# Side-chain replacements in a minibinder against a PadR-family regulator

The target is a transcription regulator PadR N-terminal domain-containing protein from the Terrabacteria group, and the sequence used may be just one domain of it. The site is a mostly helical surface, where tryptophans and small residues lie among charged side chains.

Target sequence: MTLPNPLEEVSGGLPRSFLRSCLLLLIAEKPSYGYDLQEGLNALGMVNADPGGLYRTLRSMEHDGLVASVWDSSEVGPPRRVYSLTEDGMDWLHAWAGAHAETRRILGSFLERYADVDASKPL

Starting minibinder, 76 residues: MDYSKFEVKDLFFYLRRAMQQKDLDSVGEVLKVMQQKGVSKERLRKFIKQFPKRVPGNMYEEAAKMAKKVLKVLDQ

Backbone model:
């Protein structure tokens, strides 16, 4: 693997912890099918990972009580799961949103100081 | 820090941060304010129990010990 790992939250597990917060956000915006969540992650710029990883994560989050799902058979074809956010999921979305805002502030400070260093270089 | 000036949604962030920093004094202050703002002990207990599952896997045991300590603080 030659992929860079540019952002490791505390652990080097950015994809997993950031993935979960993004899923909570997408589900908080509207109840969602797993297929729609894959598309939503792509739109957020998440370049992860096979669909198996997504569904494994959703199953884990449901087991932990952060999301809930029901079968929806209102459309033609096989029934599909619709995921919705629980109260606990919303509480954790708030916690992660705050952490992301703090990270953004720190990254902004870093880039401002980097720009000052870059600007002080002769020609 | 005066946590009473924050909305409940921000207090969930501060609670998580205090737990991550192992700052039990701040945990106690945040929990007190959250309860004063109407967050039930049951809701807080559920949140605290999730903390070990929201850290990197190699930090799970340490986070589980912290969650136990925080639950004891909540029940005081």
């Amino acid at each position: 693997m030659t992929l860079p790992n540019p952002l490791e939250e505390v652990s080097g597990g950015l994809p997993r912890s950031f993935l979960r917060s993004c899923l909570l956000l997408l589900i908080a915006e509207k109840p969602s099918y797993g297929y729609d969540l894959q598309e939503g992650l792509n739109a957020l710029g998440m370049v992860n990972a096979d669909p198996g990883g997504l569904y494994r994560t959703l199953r884990s989050m449901e087991h932990d009580g952060l999301v809930a799902s029901v079968w929806d058979s209102s459309e033609v074809g096989p029934p599909r799961r619709v995921y919705s956010l629980t109260e606990d999921g919303m509480d954790w979305l708030h916690a992660w949103a705050g952490a992301h805002a703090e990270t953004r502030r720190i990254l902004g400070s870093f880039l401002e100081r980097y720009a000052d260093v870059d600007a002080s270089k002769p020609l | 820090m005066d946590y009473s000036k924050f909305e409940v949604k921000d207090l969930f962030f501060y609670l998580r941060r205090a737990m991550q920093q192992k700052d039990l004094d701040s945990v106690g202050e945040v929990l007190k304010v959250m309860q004063q703002k109407g967050v039930s002990k049951e809701r807080l207990r559920k949140f605290i129990k999730q903390f070990p599952k929201r850290v990197p896997g190699n930090m799970y045991e340490e986070a589980a010990k912290m969650a136990k300590k925080v639950l004891k603080v909540l029940d005081q």

All structures and effects on binding described here were computed, not measured in an experiment.

In the starting model, binder helix 1 lay along the target from Asp91 to Glu102. Binder helix 3 covered target Trp92 and reached the acidic residues Asp64, Glu87, Asp88 and Asp91. Each variant was made from, and compared with, the best design up to that point, called the baseline.

## K46Y

Replacing Lys46 in binder helix 3 with tyrosine was predicted to be strongly deleterious. The lysine had rested against target Asp88, whereas the variant could not be placed reliably on the target. A flexible, positive side chain probably suits this acidic spot better than a bulky ring.

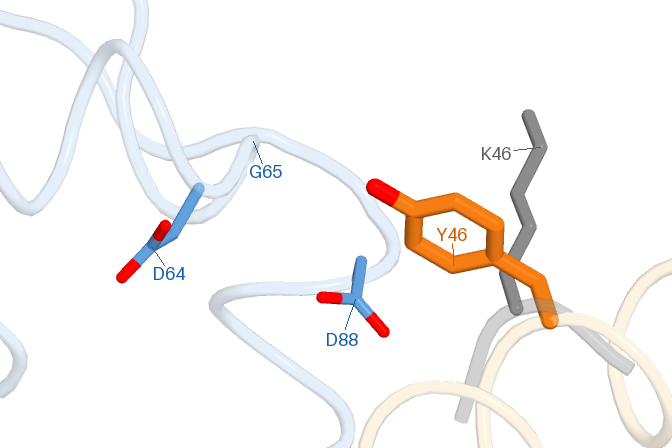
K46Y is shown with target Asp64, Gly65 and Asp88, with the old side chain in gray, the new one in orange and target residues in blue. Throughout, dashed lines are the polar contacts of just the one model drawn; only those that persist from model to model count as bonds in the text.

## F51V

Valine in place of Phe51, also in binder helix 3, was predicted to be neutral, and phenylalanine stayed. The smaller residue still touched target Trp92. Binder Phe13 lost contact with target Glu102, binder Arg16 with target Ala95, and binder Phe47 lost its backbone hydrogen bond to Trp92, all at no evident cost.

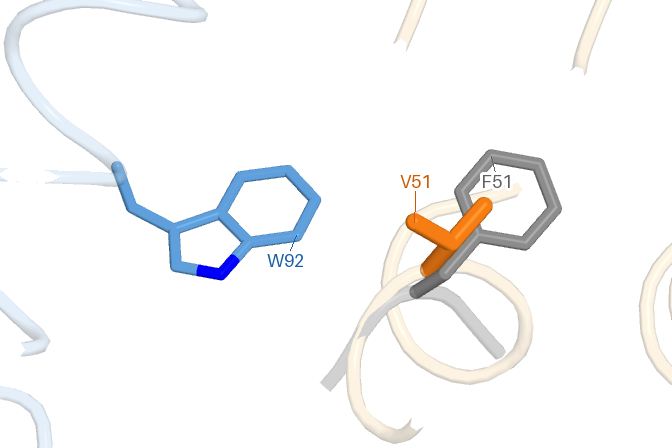
F51V is shown beside target Trp92.

## R43N

Changing Arg43 in binder helix 3 to asparagine gave a large predicted loss. Arginine had formed salt bridges with target Glu87 and Asp91 while lying against both. Asparagine is short and uncharged, which may be why no dependable bound arrangement emerged.

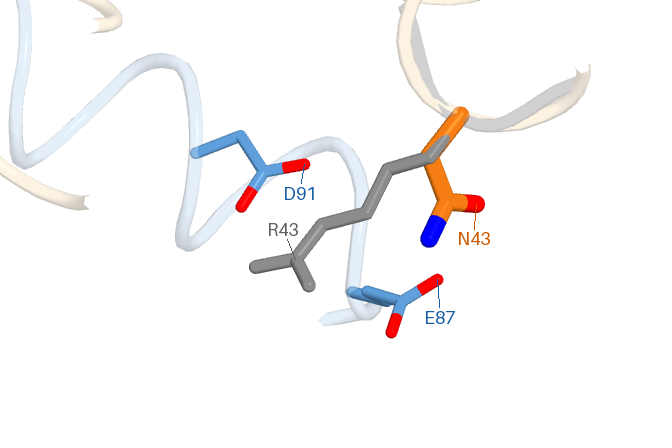
R43N is overlaid on the baseline's pose, with target Glu87 and Asp91.

## F47L

With leucine replacing Phe47 in binder helix 3, the modelled interaction got much weaker. The phenyl ring had sat against target Asp91, Trp92 and Ala95, in the middle of the site. The variant's placement was uncertain, but the result suggests that hydrophobicity alone cannot substitute for a broad, flat ring.

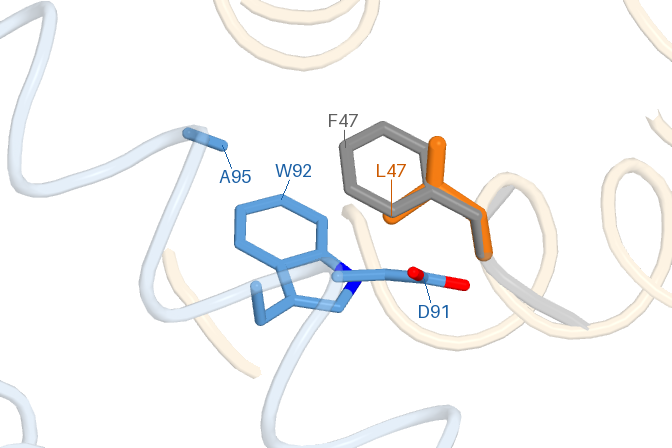
F47L is superimposed on the baseline's pose near target Asp91, Trp92 and Ala95.

## F12H

Histidine at position 12 of binder helix 1 made a poorer predicted binder. Phe12 had contacted target Asp91; histidine kept that contact, added a hydrogen bond to it and reached target His94 and Ala95. Meanwhile, binder Phe13 and Arg17 both disengaged from target Glu102. Extra contacts at the replaced residue did not add up to a better interface.

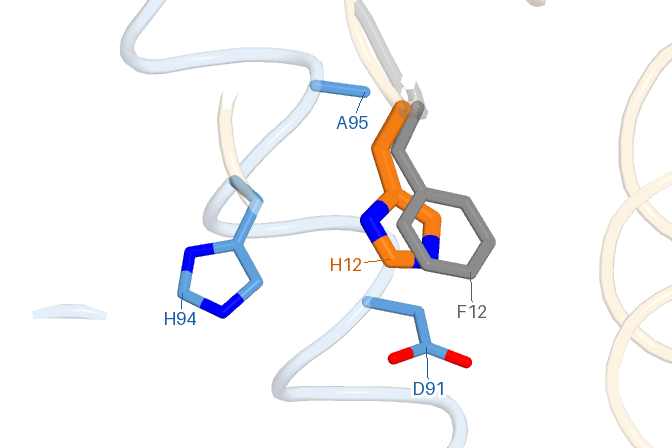
F12H appears with target Asp91, His94 and Ala95.

## R43S

Serine in place of binder Arg43 was expected to reduce affinity sharply. As with asparagine, the complex could not be modelled with confidence. A small hydroxyl group has neither the reach nor the charge that arginine used to bridge target Glu87 and Asp91.

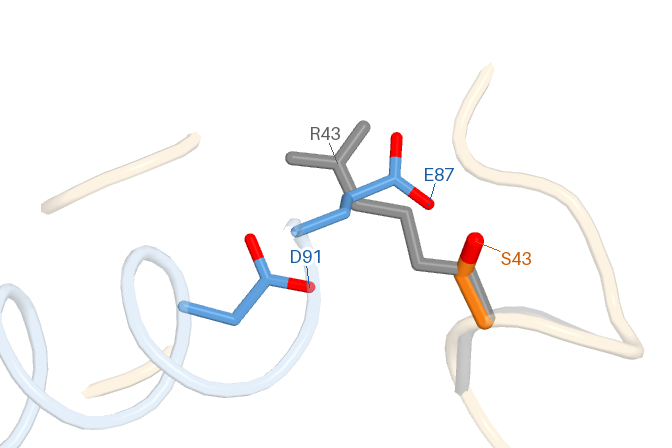
R43S is laid over the baseline's pose beside target Glu87 and Asp91.

## F47V

A large predicted loss followed the replacement of binder Phe47 with valine, and no convincing binding mode remained. Valine is even smaller than leucine and presumably could not cover target Trp92 and Ala95. Its branching near the backbone is also generally unfavorable in a helix.

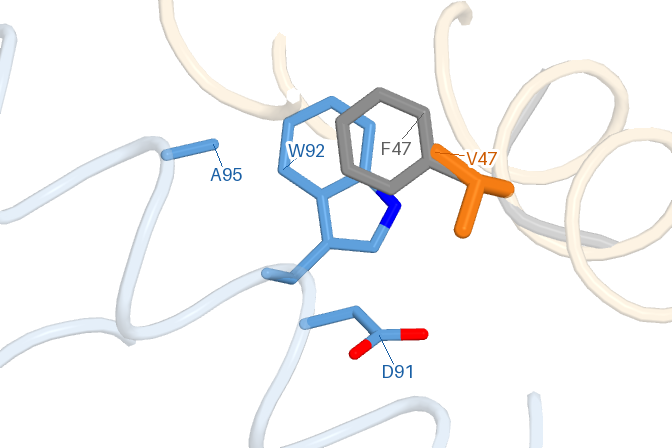
F47V is overlaid on the baseline's pose, with target Asp91, Trp92 and Ala95.

## F47Y

Tyrosine at binder position 47 was predicted to be deleterious, though less so than leucine or valine. The ring still met target Asp91, Trp92 and Ala95, but the backbone hydrogen bond to Trp92 disappeared. Binder Phe13 and Arg17 lost target Glu102, while binder Arg54 gained contact with target Leu66. The aromatic shape seems to preserve the binding mode, with the added hydroxyl a poor fit.

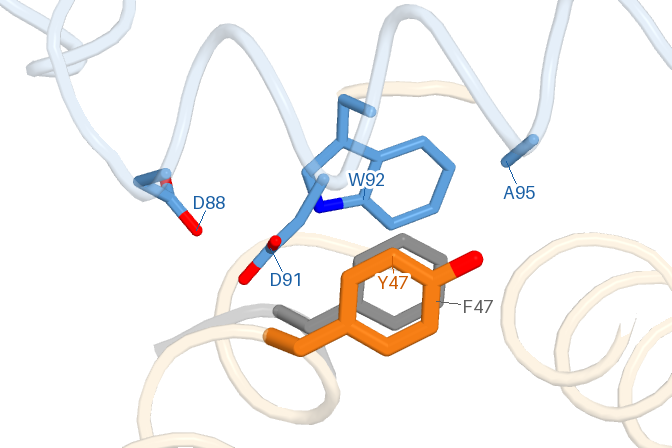
F47Y is shown among target Asp88, Asp91, Trp92 and Ala95.

## R43H

The variant with histidine replacing binder Arg43 was a far poorer predicted binder. It had no well-defined position on the target. Histidine is mostly uncharged at neutral pH, so this result, like those for asparagine and serine, points to a need for a long cation near target Glu87 and Asp91.

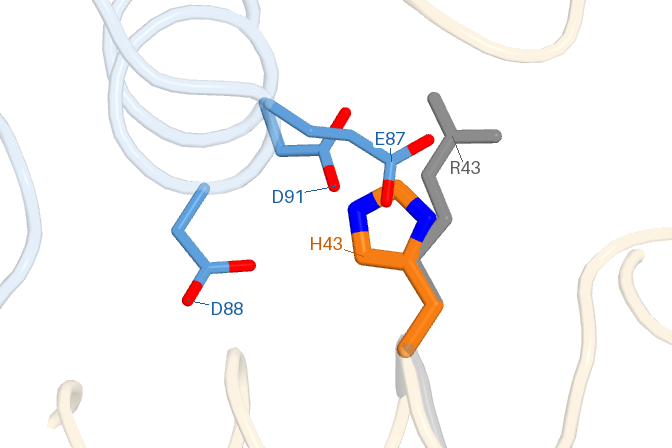
R43H is superimposed on the baseline's pose near target Glu87, Asp88 and Asp91.

## F13E

The modelled interaction got weaker when Phe13 in binder helix 1 became glutamate. The new side chain still lay over target Gly98 and Ala99 but no longer touched Glu102, and binder Arg17 lost its salt bridge to that residue. Repulsion between the glutamates and poorer nonpolar coverage are both plausible causes.

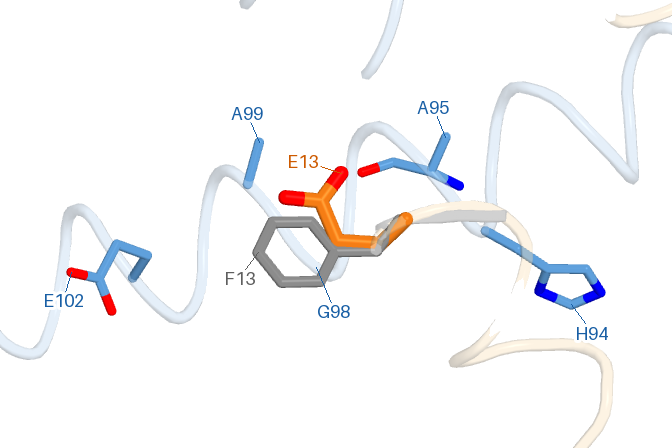
F13E appears with target His94, Ala95, Gly98, Ala99 and Glu102.

## F12I

Isoleucine in place of binder Phe12 was predicted to be highly deleterious, leaving the starting design as the baseline. The variant's model was too uncertain to yield contacts. Phenylalanine's contact with target Asp91 hardly explains so large an effect, although the milder loss with histidine suggests that a flat ring matters.

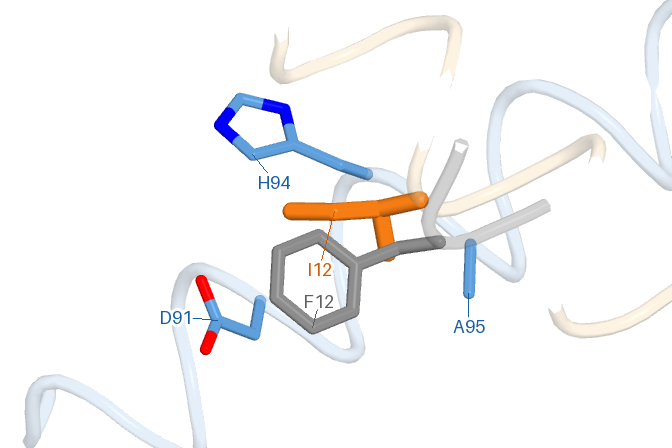
F12I is shown with target Asp91, His94 and Ala95.

## R16F

Replacing Arg16 in binder helix 1 with phenylalanine was predicted to be beneficial, and this variant became the baseline. Arginine had leaned on target Trp92 and Ala95 without forming a salt bridge. Phenylalanine kept both contacts and added target Trp96. An aromatic ring probably matches this nonpolar patch better and avoids the cost of partly burying a charge.

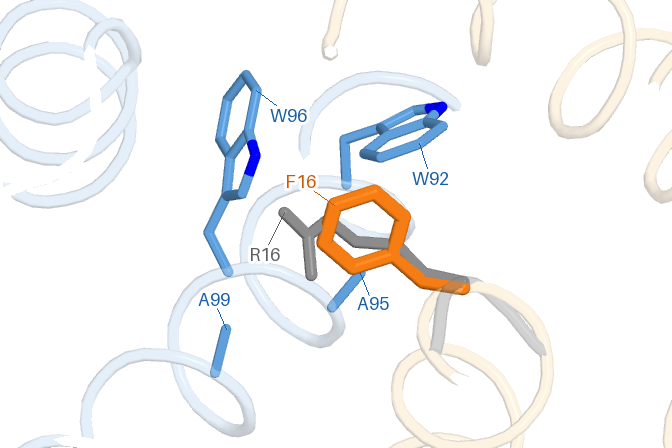
R16F is shown against target Trp92, Ala95, Trp96 and Ala99.

## K46R

Arginine in place of binder Lys46 brought a predicted gain and was carried forward with R16F. Where lysine had simply touched target Asp88, arginine kept that contact and formed salt bridges with both Glu87 and Asp88. The charge was unchanged, so the advantage likely came from the longer reach and broad hydrogen-bonding edge of the guanidinium group.

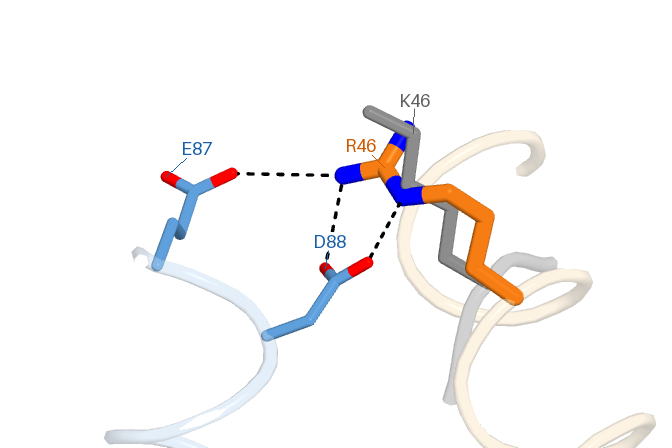
K46R appears beside target Glu87 and Asp88.

## R54E

Reversing the charge of Arg54 in binder helix 3 with glutamate was expected to enhance affinity, and the baseline became R16F+K46R+R54E. Arginine had paired with target Asp64 but also sat close to the positive target Arg20. Glutamate traded the Asp64 pairing for a salt bridge with Arg20, stayed against target Trp92 and Trp96, and added a hydrogen bond to Trp96.

Elsewhere, binder Phe16 reached target Ala99, and binder Gln50 exchanged its hydrogen bond to the Asp64 backbone for a packing contact. Turning a repulsion into an attraction is the likeliest explanation, and a reminder that local charge can matter more than a site's overall acidity.

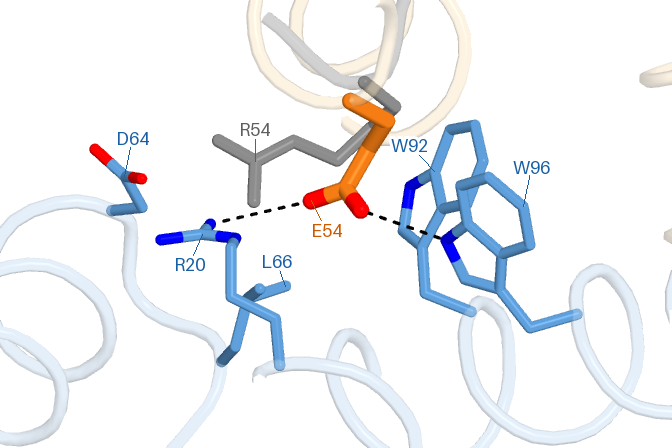
R54E is shown with target Arg20, Asp64, Leu66, Trp92 and Trp96.

## F12Y

Tyrosine at binder position 12 left predicted binding about the same and was not kept. Like histidine, it hydrogen-bonded to target Asp91 and added contacts with His94 and Ala95, but this time nothing was lost elsewhere. Although the baselines differed, the replacements here together suggest a preference for a six-membered aromatic ring, with little to gain from the hydrogen bond.

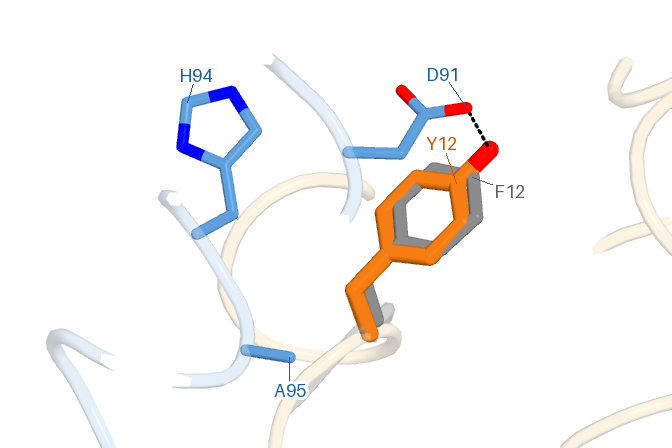
F12Y appears with target Asp91, His94 and Ala95.

## E54Y

Exchanging binder Glu54 for tyrosine produced a predicted loss, so glutamate stayed. Tyrosine lay against target Arg20, Leu66, Trp92 and Trp96, but made neither the salt bridge nor the hydrogen bond. Binder Phe16 lost target Ala99, and binder Gln50 left Leu66 while regaining its hydrogen bond to the target Asp64 backbone. Added bulk apparently could not make up for well-matched polar interactions.

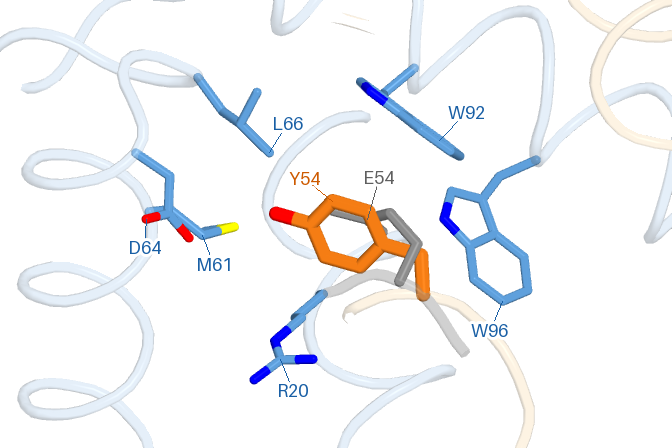
E54Y is shown among target Arg20, Met61, Asp64, Leu66, Trp92 and Trp96.

## F51M

Methionine in place of binder Phe51 was predicted to be neutral, and the baseline was unchanged. It maintained the contact with target Trp92, though binder Phe16 no longer reached target Ala99. Taken with the valine result, this suggests that the position accepts hydrophobic side chains of quite different shapes.

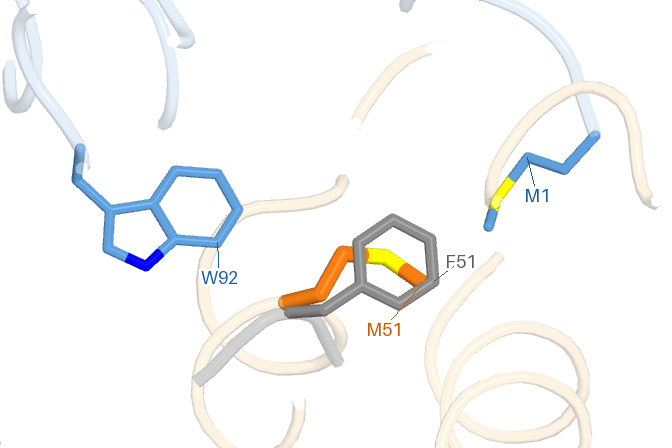
F51M is shown with target Met1 and Trp92.

## Q50N

Shortening Gln50 in binder helix 3 to asparagine had no appreciable effect on the modelled interaction and was not carried forward. Glutamine had touched target Asp64, Leu66 and Trp92. Asparagine kept the Trp92 contact and hydrogen-bonded to the Asp64 backbone, while binder Phe47 recovered its backbone hydrogen bond to Trp92. The two arrangements appear roughly equivalent.

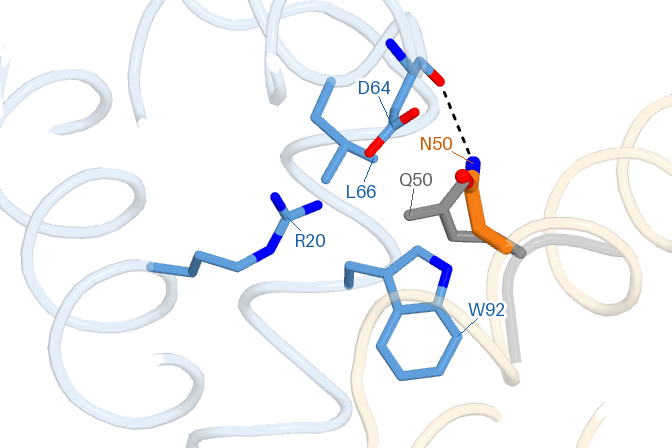
Q50N appears with target Arg20, Asp64, Leu66 and Trp92.

## R17Q

Glutamine replacing Arg17 in binder helix 1 was expected to leave affinity essentially unchanged, and arginine was retained. The salt bridge to target Glu102 vanished, with no lasting contact in its place. That pairing therefore seems to contribute little, which cautions against blaming its loss alone for the results with F12H, F47Y and F13E.

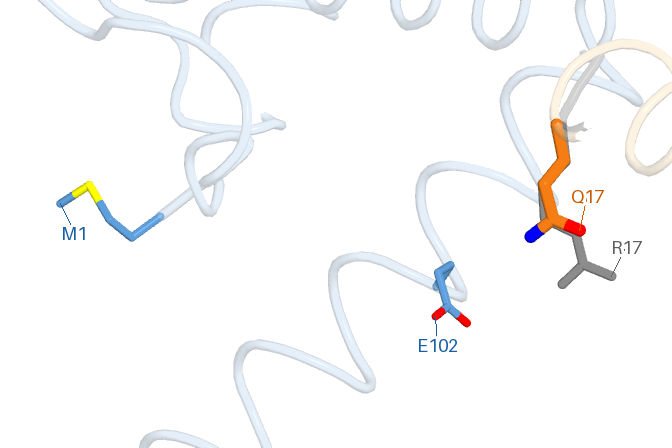
R17Q is shown with target Met1 and Glu102.

## The final design and what the target favors

The best design overall was R16F+K46R+R54E, a far better predicted binder than the start, with a confidently modelled interface.

Final sequence: MDYSKFEVKDLFFYLFRAMQQKDLDSVGEVLKVMQQKGVSKERLRRFIKQFPKEVPGNMYEEAAKMAKKVLKVLDQ

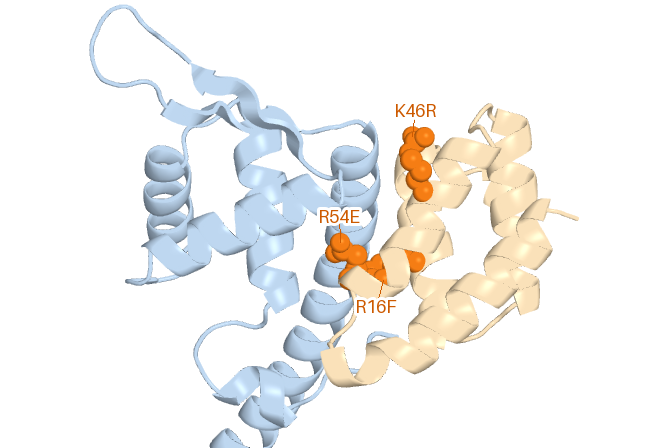
The whole final complex is shown with the target in pale blue, the binder in pale orange and the side chains of R16F+K46R+R54E as orange spheres.

The predictions favor an aromatic center over target Trp92, Ala95 and Trp96, supplied by phenylalanines at binder positions 16 and 47. Beside it, they favor phenylalanine or tyrosine at binder position 12, and phenylalanine over glutamate at position 13, which covers target Gly98 and Ala99.

Around that center, they favor charges matched to their immediate neighbors: arginines at binder positions 43 and 46 for target Glu87, Asp88 and Asp91, and glutamate at binder position 54 for target Arg20 and Trp96. Binder positions 17, 50 and 51 were more forgiving of the replacements tried.

The choices predicted to cost most were aliphatic residues at binder positions 12 and 47, shorter uncharged residues at 43, and tyrosine at 46. Histidine at 12, glutamate at 13 and tyrosine at 47 or 54 were also disfavored, as was arginine facing the target's nonpolar patch from position 16 or its Arg20 from position 54.